Student: The target ends in a glutamate, which carries both a side-chain carboxylate and the chain's terminal one. The protein is a calcium-binding domain from Hexamita inflata, and the binder is an antibody Fv.

Target: MPKYSIEQFENMFKEADVNKDHKISLPEIISYLLSKSMKVNEDRTKKYFAMFDKDQSQYLDIKEWVRLMEVLYGDE

Starting design: VH: QVQLQESGPGLVKPSQTLSLTCSFSGFSEDEEITRLGWIRQPSGKGLEWLAHIKFDGRTSYNPSLKSRLTISKDTSKNQVSLKITSVTAADTAVYFCARRPHKFRFYGSWGQGTLVTVSS VL: DIQMTQSTSSLSASVGDRVTITCRASQSQHFRVNWYQQKPGKAVKLLIYWGDLLASGVPSRFSGSGSGTDYTLTISSLQQEDFATYFCQQRQSGIYTFGQGTKLEIK

Predicted complex (target, then binder):
């Protein structure tokens, strides 16, 4: 599996945050990951999105995004 | 519901090999990449991580102890085993089996522990 | 050396007190510090994961905070059942390292 750094996950957030509002929704996350040809398990992504969305805003900030990306694509 | 139960010899003499078994059940059926690990605690002391094994057979060991440790699995029995060779009194501890869910880097479910005493 | 340091080995407190337990990591953890509760004869229980996320079934009086190398576990109003030993934990370079533990005792 490719190894990602924390900085790489942060840069991906900035790229995915097209409207520059510093947050990203679940549909935007799935669309972004598919646009990068990444393997996406939508049920698992939805589960962990809900887990890391602490205030239940339906959006993740960059810290919550990095947690999600670590679970989905991070090193073992 | 995750269940983990340790089984061990209770008493082992110095220089012998300590063998431990963890019997497990209740894991999520959609997650085969979970890890089972061993952590020990000498009396009155902190926790020391020893090893974990993924169900595909990949292992990871505490490097300070790696030369003496072997972790293995028996999928037909739902068991994970740990062997520690050449034991000394320093290996006296309570030994815990614990489960790490996928890539969370924490041990979320723990057994009750089994005491192993190394005594001449 | 890969280390987690809990500089306080024991604390005495009363029911109702606010208690803070600290932990220092040898390197920045990017909010990946976990906290565990241990009572004699009981399975170890995960309380807080990834710095500040509350584990399922853990009372809301428990909270985690911190960044970089410095992390804390806070119990906002201590209850009788909270007298236990508390461990922080990190994973660095594939190795899991626990703090030495902080024993919380009844005053």
């Amino acid at each position: 599996m490719p190894k990602y750094s924390i900085e790489q996950f942060e840069n991906m957030f900035k790229e995915a945050d097209v409207n520059k509002d510093h947050k990203i929704s679940l549909p935007e996350i799935i669309s972004y990951l598919l646009s990068k040809s990444m393997k996406v398990n939508e049920d698992r992504t939805k589960k962990y999105f809900a887990m890391f969305d602490k205030d239940q805003s339906q959006y993740l900030d960059i810290k919550e995004w990095v947690r999600l990306m670590e679970v989905l694509y991070g090193d073992e | 519901q995750v269940q983990l139960q340790e089984s061990g010899p209770g008493l082992v003499k110095p220089s012998q090999t300590l063998s431990l078994t963890c019997s497990f059940s209740g894991f999520s059926e959609d997650e085969e990449i979970t890890r089972l690990g061993w952590i020990r605690q000498p009396s009155g002391k902190g926790l020391e991580w020893l090893a974990h094994i993924k169900f595909d057979g990949r292992t990871s060991y505490n490097p300070s102890l790696k030369s003496r440790l072997t972790i293995s699995k028996d999928t037909s029995k739902n068991q994970v085993s740990l062997k520690i060779t050449s034991v000394t009194a320093a290996d006296t501890a309570v030994y815990f089996c614990a489960r790490r869910p996928h890539k969370f880097r924490f041990y979320g479910s723990w057994g009750q522990g089994t005491l192993v005493t190394v005594s001449s | 050396d890969i280390q987690m340091t809990q500089s306080t080995s024991s604390l005495s407190a009363s029911v109702g007190d606010r208690v803070t337990i600290t932990c220092r990591a040898s390197q920045s953890q990017h909010f990946r510090v976990n906290w565990y509760q241990q009572k004699p004869g009981k399975a170890v229980k995960l309380l807080i994961y990834w710095g500040d996320l509350l584990a399922s079934g853990v009372p809301s009086r428990f909270s985690g905070s911190g960044s970089g190398t410095d992390y804390t576990l806070t119990i906002s109003s201590l209850q009788q059942e909270d007298f236990a030993t508390y461990f922080c934990q990190q994973r660095q370079s594939g190795i899991y390292t626990f703090g030495q533990g902080t024993k919380l005792e009844i005053k």

How do they meet?

Tutor: All the structures and binding outcomes here are computed predictions, not measurements. Numbering runs sequentially along each chain; binder residues are marked heavy or light, and unmarked residues are the target's. That glutamate, E76, forms salt bridges with heavy R35 and heavy K54. Heavy CDR3 lies against Y48, M51, F52 and V71 and hydrogen-bonds to the tail's backbone, while light CDR1 and CDR2 cover I6, K63, R67 and E70.

Student: If we make light W50D and light D52A, do we lose affinity?

Tutor: Yes, predicted affinity falls, so the starting design stays. Light W50 rests against F52, R67 and E70, and light D52 pairs with K54, K63 and R67. The variant cannot be placed reliably, but losing both the broad ring and those salt bridges is a plausible cause.

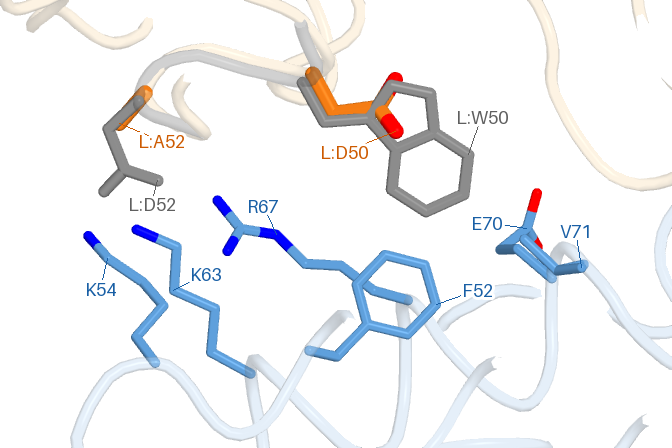
Light W50D and light D52A are laid onto the earlier pose near F52, K63 and R67, with old side chains gray, new ones orange and target residues blue. In every panel, a dashed line is a polar contact in that particular model; only those that persist from model to model count as bonds in the text.

Student: Is the heavy K103Y variant going to bind the target worse?

Tutor: No, it is predicted to bind better, and becomes the best design so far. The lysine touches V71 and hydrogen-bonds to the G74 backbone. The tyrosine keeps V71, lies against R44 and Y48, and hydrogen-bonds to R44, so its ring and hydroxyl probably suit this partly polar patch. Nearby, heavy R100 replaces heavy K54 as a partner for E76.

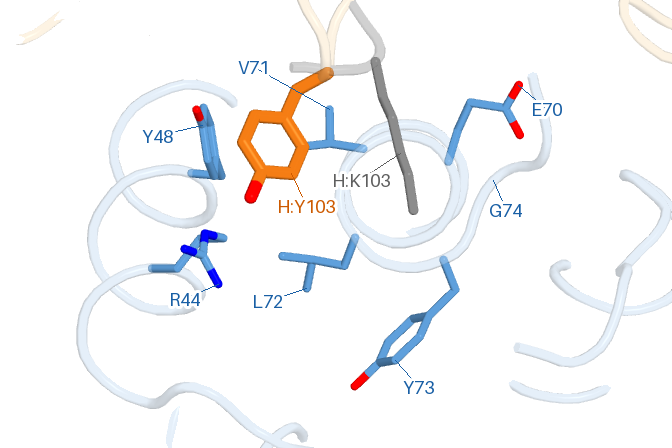
Heavy K103Y is shown with R44, Y48, V71 and G74.

Student: Would heavy R105N with light R32L be a gain or a loss for binding?

Tutor: A predicted loss. Heavy R105 hydrogen-bonds to the backbone of E70, G74 and D75, whereas the shorter asparagine only grazes E70. Leucine at light 32 still meets I6 and E70 but cannot form the arginine's salt bridge to E70. The pose shifts, and either swap could be responsible.

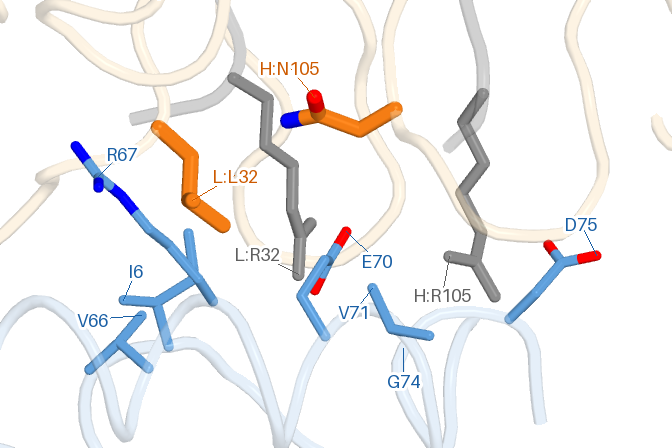
Light R32L and heavy R105N are shown with I6, E70, G74 and D75.

Student: Are heavy H52Y and heavy R105H together favourable or unfavourable for binding?

Tutor: Unfavourable, as modelled. Heavy H52 hydrogen-bonds to E76, which the tyrosine hardly touches. Histidine at heavy 105 leans on E76 without the arginine's backbone bonds, and light R91 loses its links to E70 and D75. The tail seems less well held.

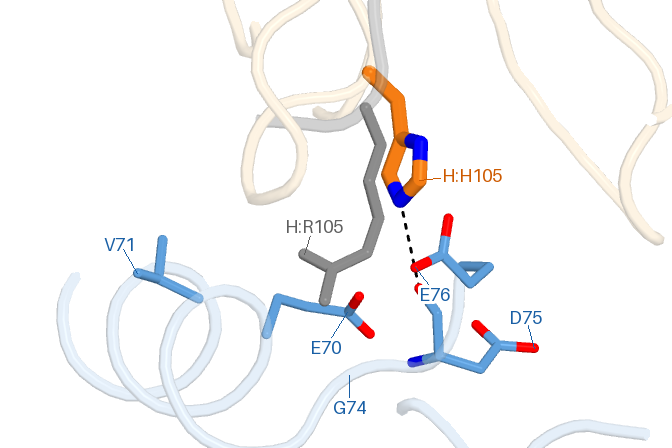
Heavy R105H is shown with E70, G74, D75 and E76.

Student: After heavy Y103L, heavy R105K and light Q29A, does binding go down?

Tutor: No, predicted binding stays about level, and the swaps are not kept. Leucine at heavy 103 retains only the Y48 contact, and light 29 has no steady contact either way. Lysine at heavy 105 keeps the backbone bond to D75, suggesting that a long, positive side chain can partly stand in for arginine.

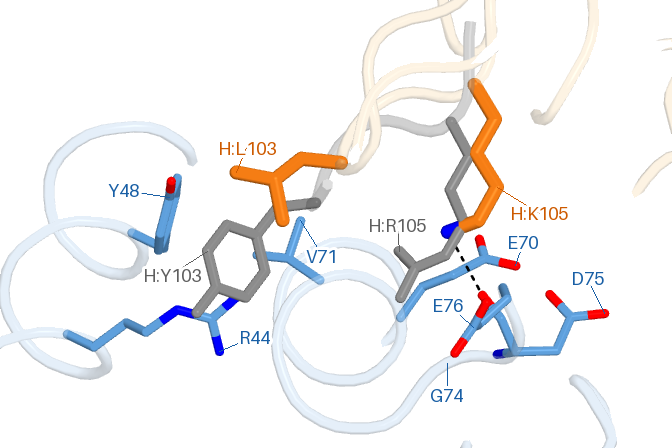
Heavy R105K and heavy Y103L are shown with R44, Y48, D75 and E76.

Student: Tighter or looser binding after heavy E32M, heavy R105H and light S93W?

Tutor: Much looser in the prediction, with no dependable pose. Heavy E32 and light S93 only skim the target beforehand, so losing heavy R105's backbone bonds is a likely factor. The bulky tryptophan might also crowd the tail, but this trial cannot separate the effects.

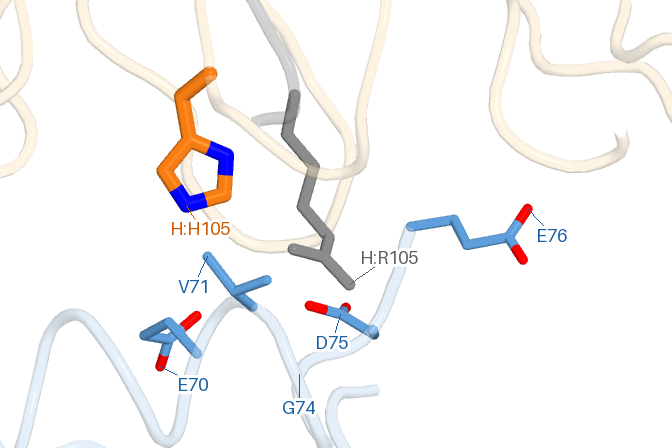
Heavy R105H is shown with E70, V71 and the tail from G74 to E76.

Student: If we make heavy F104L and light H30G, do we lose affinity?

Tutor: No, we gain predicted affinity, and both swaps join the best design so far. Leucine keeps the phenylalanine's hydrophobic contacts with Y48 and M51 but leaves V71, whose backbone now bonds to heavy R105. Light 30 goes from no steady contact to brushing I6. Smaller side chains may let the loops settle, though neither swap can take the credit alone.

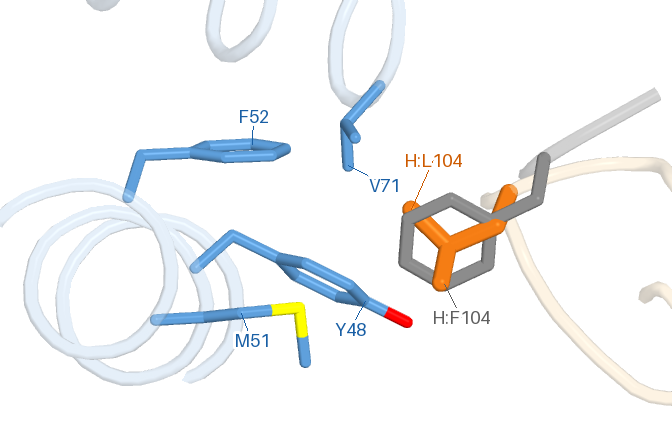
Heavy F104L is shown with Y48, M51, F52 and V71.

Student: Is the variant with heavy R100E, light Q29V and light G94K going to bind worse?

Tutor: Yes, far worse, by prediction. Reversing the charge at heavy 100 removes a salt bridge to E76 and may repel the acidic tail. Light G94's backbone bond to E76 also goes, with the lysine just grazing M1, while light 29 loses a faint touch on I6. Heavy Y103 also lets go of R44 and Y48.

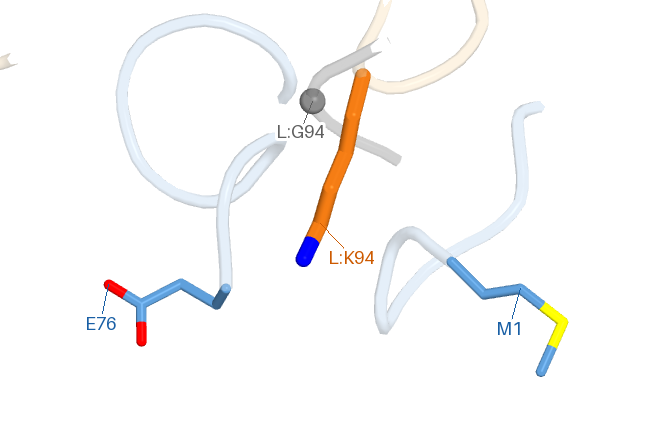
Light G94K is shown with M1 and E76.

Student: Would heavy I33E with heavy R105V be a gain or a loss?

Tutor: A large loss in computed binding. Heavy 33, previously just brushing E76, gains a salt bridge to R44 and a hydrogen bond to Y48. However, valine's side chain cannot donate heavy R105's hydrogen bonds, the pose moves, and heavy Y103 loses R44. The new contacts apparently fall well short of compensating.

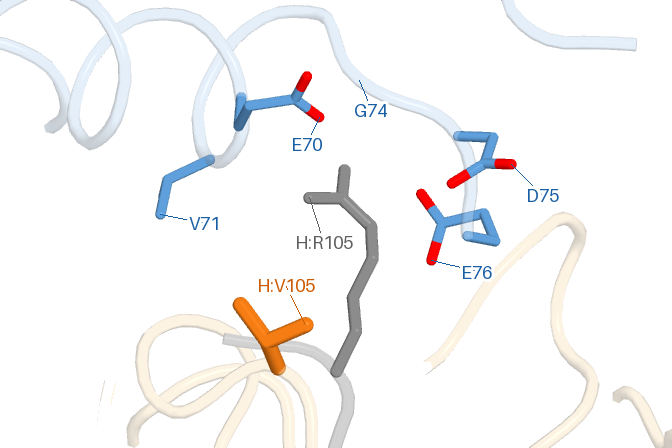
Heavy R105V is shown with E70, V71, G74 and D75.

Student: Are light L53E and light S93K favourable or unfavourable?

Tutor: Unfavourable for predicted binding. Light 53 trades packing against R67 for salt bridges with K54 and R67, while light 93 trades a hydrogen bond to K3 for contact with M1. The contacts do not readily explain the loss, although exposed salt bridges often barely repay the cost of shedding water.

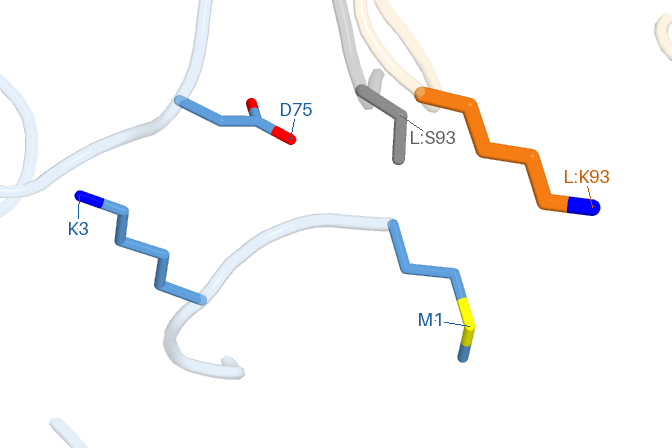
Light S93K is shown with M1, K3 and D75.

Student: Does binding go down after light R91K alone?

Tutor: Yes, it is predicted to drop sharply, leaving no trustworthy pose. Light R91 pairs with E70 while hydrogen-bonding to the D75 backbone. Lysine keeps the charge, so the position probably needs arginine's reach and its flat, branched tip, which can serve both partners at once.

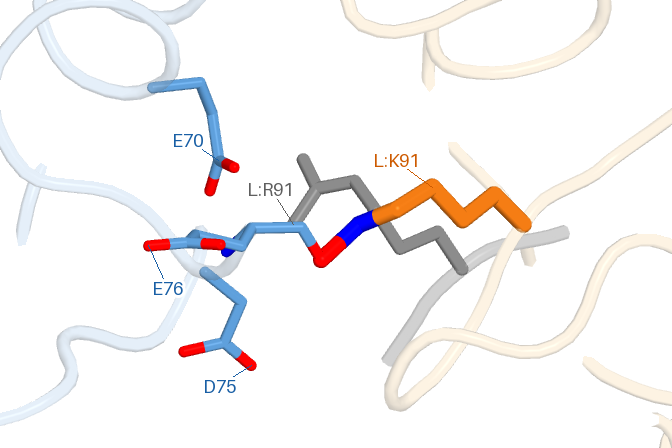
Light R91K is shown with E70, D75 and E76.

Student: Tighter or looser after heavy H102S, light R32L and light L53D?

Tutor: Far looser, as computed, and the variant's placement is uncertain. Heavy H102 only brushes Y48, but light R32 covers I6 and pairs with E70, and light L53 rests on R67. This and the earlier trial containing light R32L both fare badly, which points to the E70 salt bridge without isolating it.

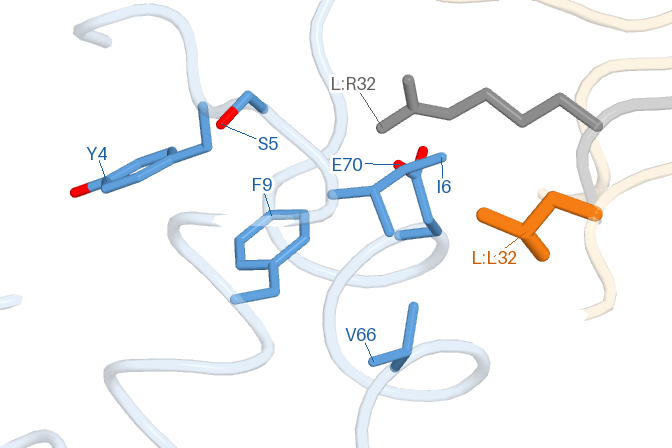
Light R32L is shown with I6, F9, V66 and E70.

Student: If we make heavy R100L and heavy Y103P, do we lose affinity?

Tutor: Yes, expected affinity falls steeply, and no reliable pose emerges. Leucine cannot replace heavy R100's salt bridge to E76. Proline lacks the aromatic ring and hydroxyl that heavy Y103 sets against R44, Y48 and V71, and it may also distort the loop.

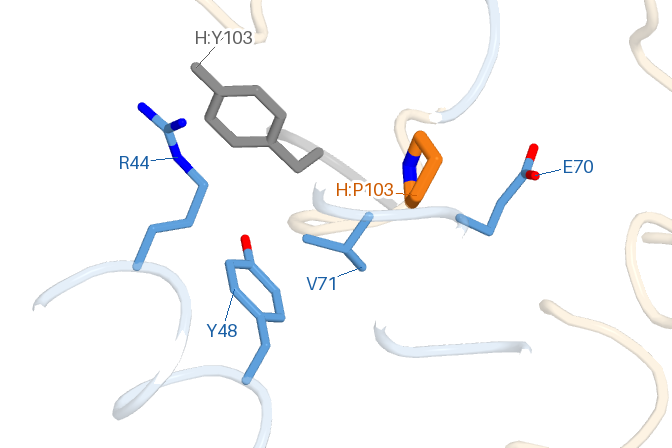
Heavy Y103P is laid onto the earlier pose beside R44, Y48, E70 and V71.

Student: Is the variant with heavy R35A and heavy Y103P going to bind worse?

Tutor: Yes, it is modelled as worse. Alanine gives up heavy R35's salt bridge to E76. The proline still touches Y48 and V71 but loses R44, and neighbouring heavy L104 comes away from Y48 and M51. Both the tail and the hydrophobic patch may contribute to the loss.

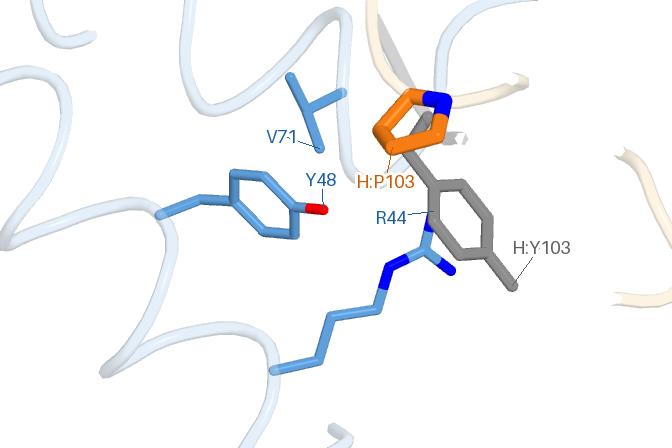
Heavy Y103P is shown with R44, Y48 and V71.

Student: Would heavy S60Y be a gain or a loss?

Tutor: Neither, in predicted binding, so the serine stays. It has no steady target contact, whereas the tyrosine reaches E76, and heavy H52 gains a hydrogen bond there too. Extra contact does not necessarily improve a design.

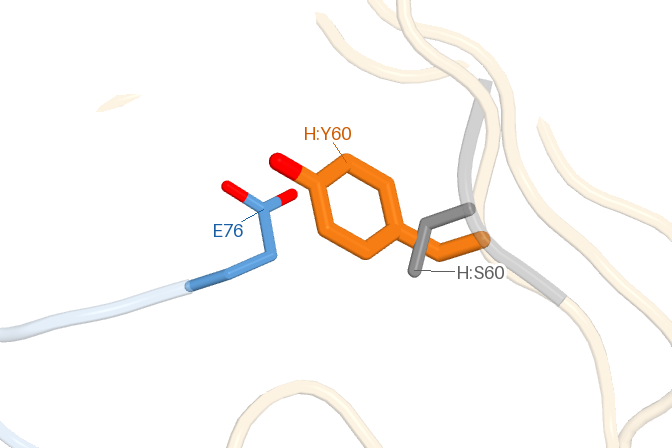
Heavy S60Y is shown with E76.

Student: Is heavy R105T alone favourable or unfavourable for binding?

Tutor: Strongly unfavourable in the prediction, with no dependable pose, so the arginine stays. Heavy R105 hydrogen-bonds to the backbone of E70, V71, G74 and D75, where a helix gives way to the tail. Threonine is probably too short to do so, and it lacks the charge. This single swap indicates that the position matters in its own right.

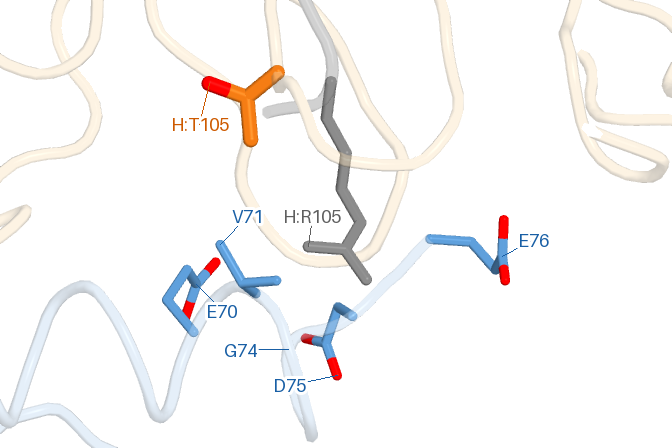
Heavy R105T is laid onto the earlier pose beside E70, V71, G74 and D75.

Student: After light G51A, light L53N and light Y96R, does binding go down?

Tutor: No, predicted binding goes up instead, and this becomes the best design so far. Light Y96 makes no steady contact, but the arginine hydrogen-bonds to the E76 backbone. Heavy H52 also engages E76, and light R91 gains a salt bridge to D75. Light A51 newly grazes R67, while light 53 goes from packing against R67 to skimming it, F52 and K54. Added positive charge at the acidic tail is a plausible explanation, though the swaps are not tested separately.

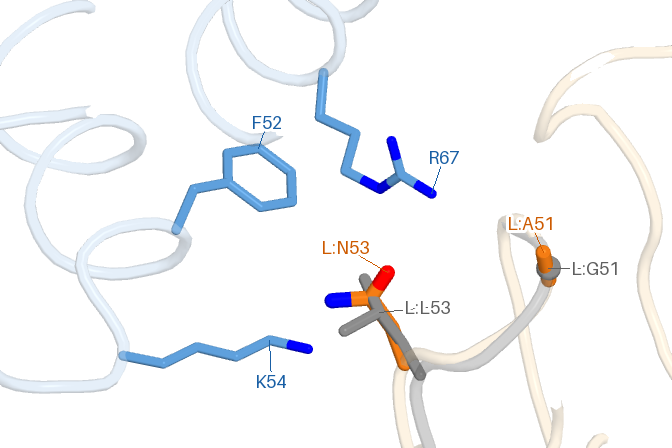
Light L53N and light G51A are shown with F52, K54 and R67.

Student: Which design is best overall, and how does it compare with the start?

Tutor: The one carrying heavy K103Y, heavy F104L, light H30G, light G51A, light L53N and light Y96R. It is predicted to bind far better than the starting design, with moderate confidence in the modelled interface.

Final design: VH: QVQLQESGPGLVKPSQTLSLTCSFSGFSEDEEITRLGWIRQPSGKGLEWLAHIKFDGRTSYNPSLKSRLTISKDTSKNQVSLKITSVTAADTAVYFCARRPHYLRFYGSWGQGTLVTVSS VL: DIQMTQSTSSLSASVGDRVTITCRASQSQGFRVNWYQQKPGKAVKLLIYWADNLASGVPSRFSGSGSGTDYTLTISSLQQEDFATYFCQQRQSGIRTFGQGTKLEIK

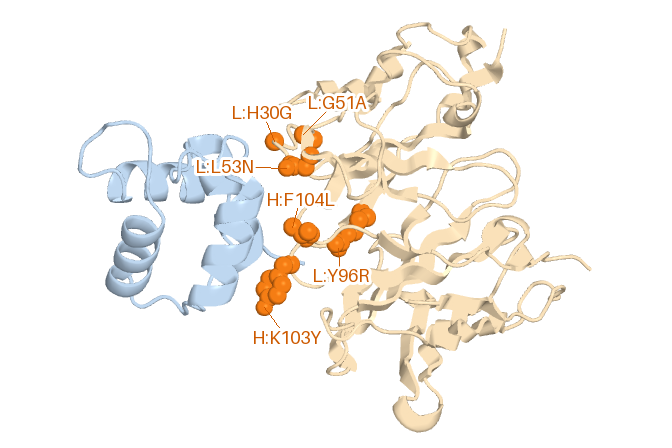
The final complex is shown with the target pale blue, the binder pale orange and side chains that differ from the start as orange spheres.

Student: What does this target want from a binder?

Tutor: The predictions favour long, positive hydrogen-bond donors around E70 and the acidic tail. The clearest cases are the arginines at heavy 105 and light 91, supported by those at heavy 35, heavy 100, light 32 and light 96. On the helices, they favour tyrosine at heavy 103 for R44, Y48 and V71, and a hydrophobic residue such as leucine at heavy 104 for Y48 and M51. They also favour keeping light W50's ring against F52 and R67, with acidic light D52 facing K63 and R67. They argue against short side chains at heavy 105, lysine at light 91 and, from combined swaps only, proline at heavy 103 or removing the positive charges that face E70 and E76.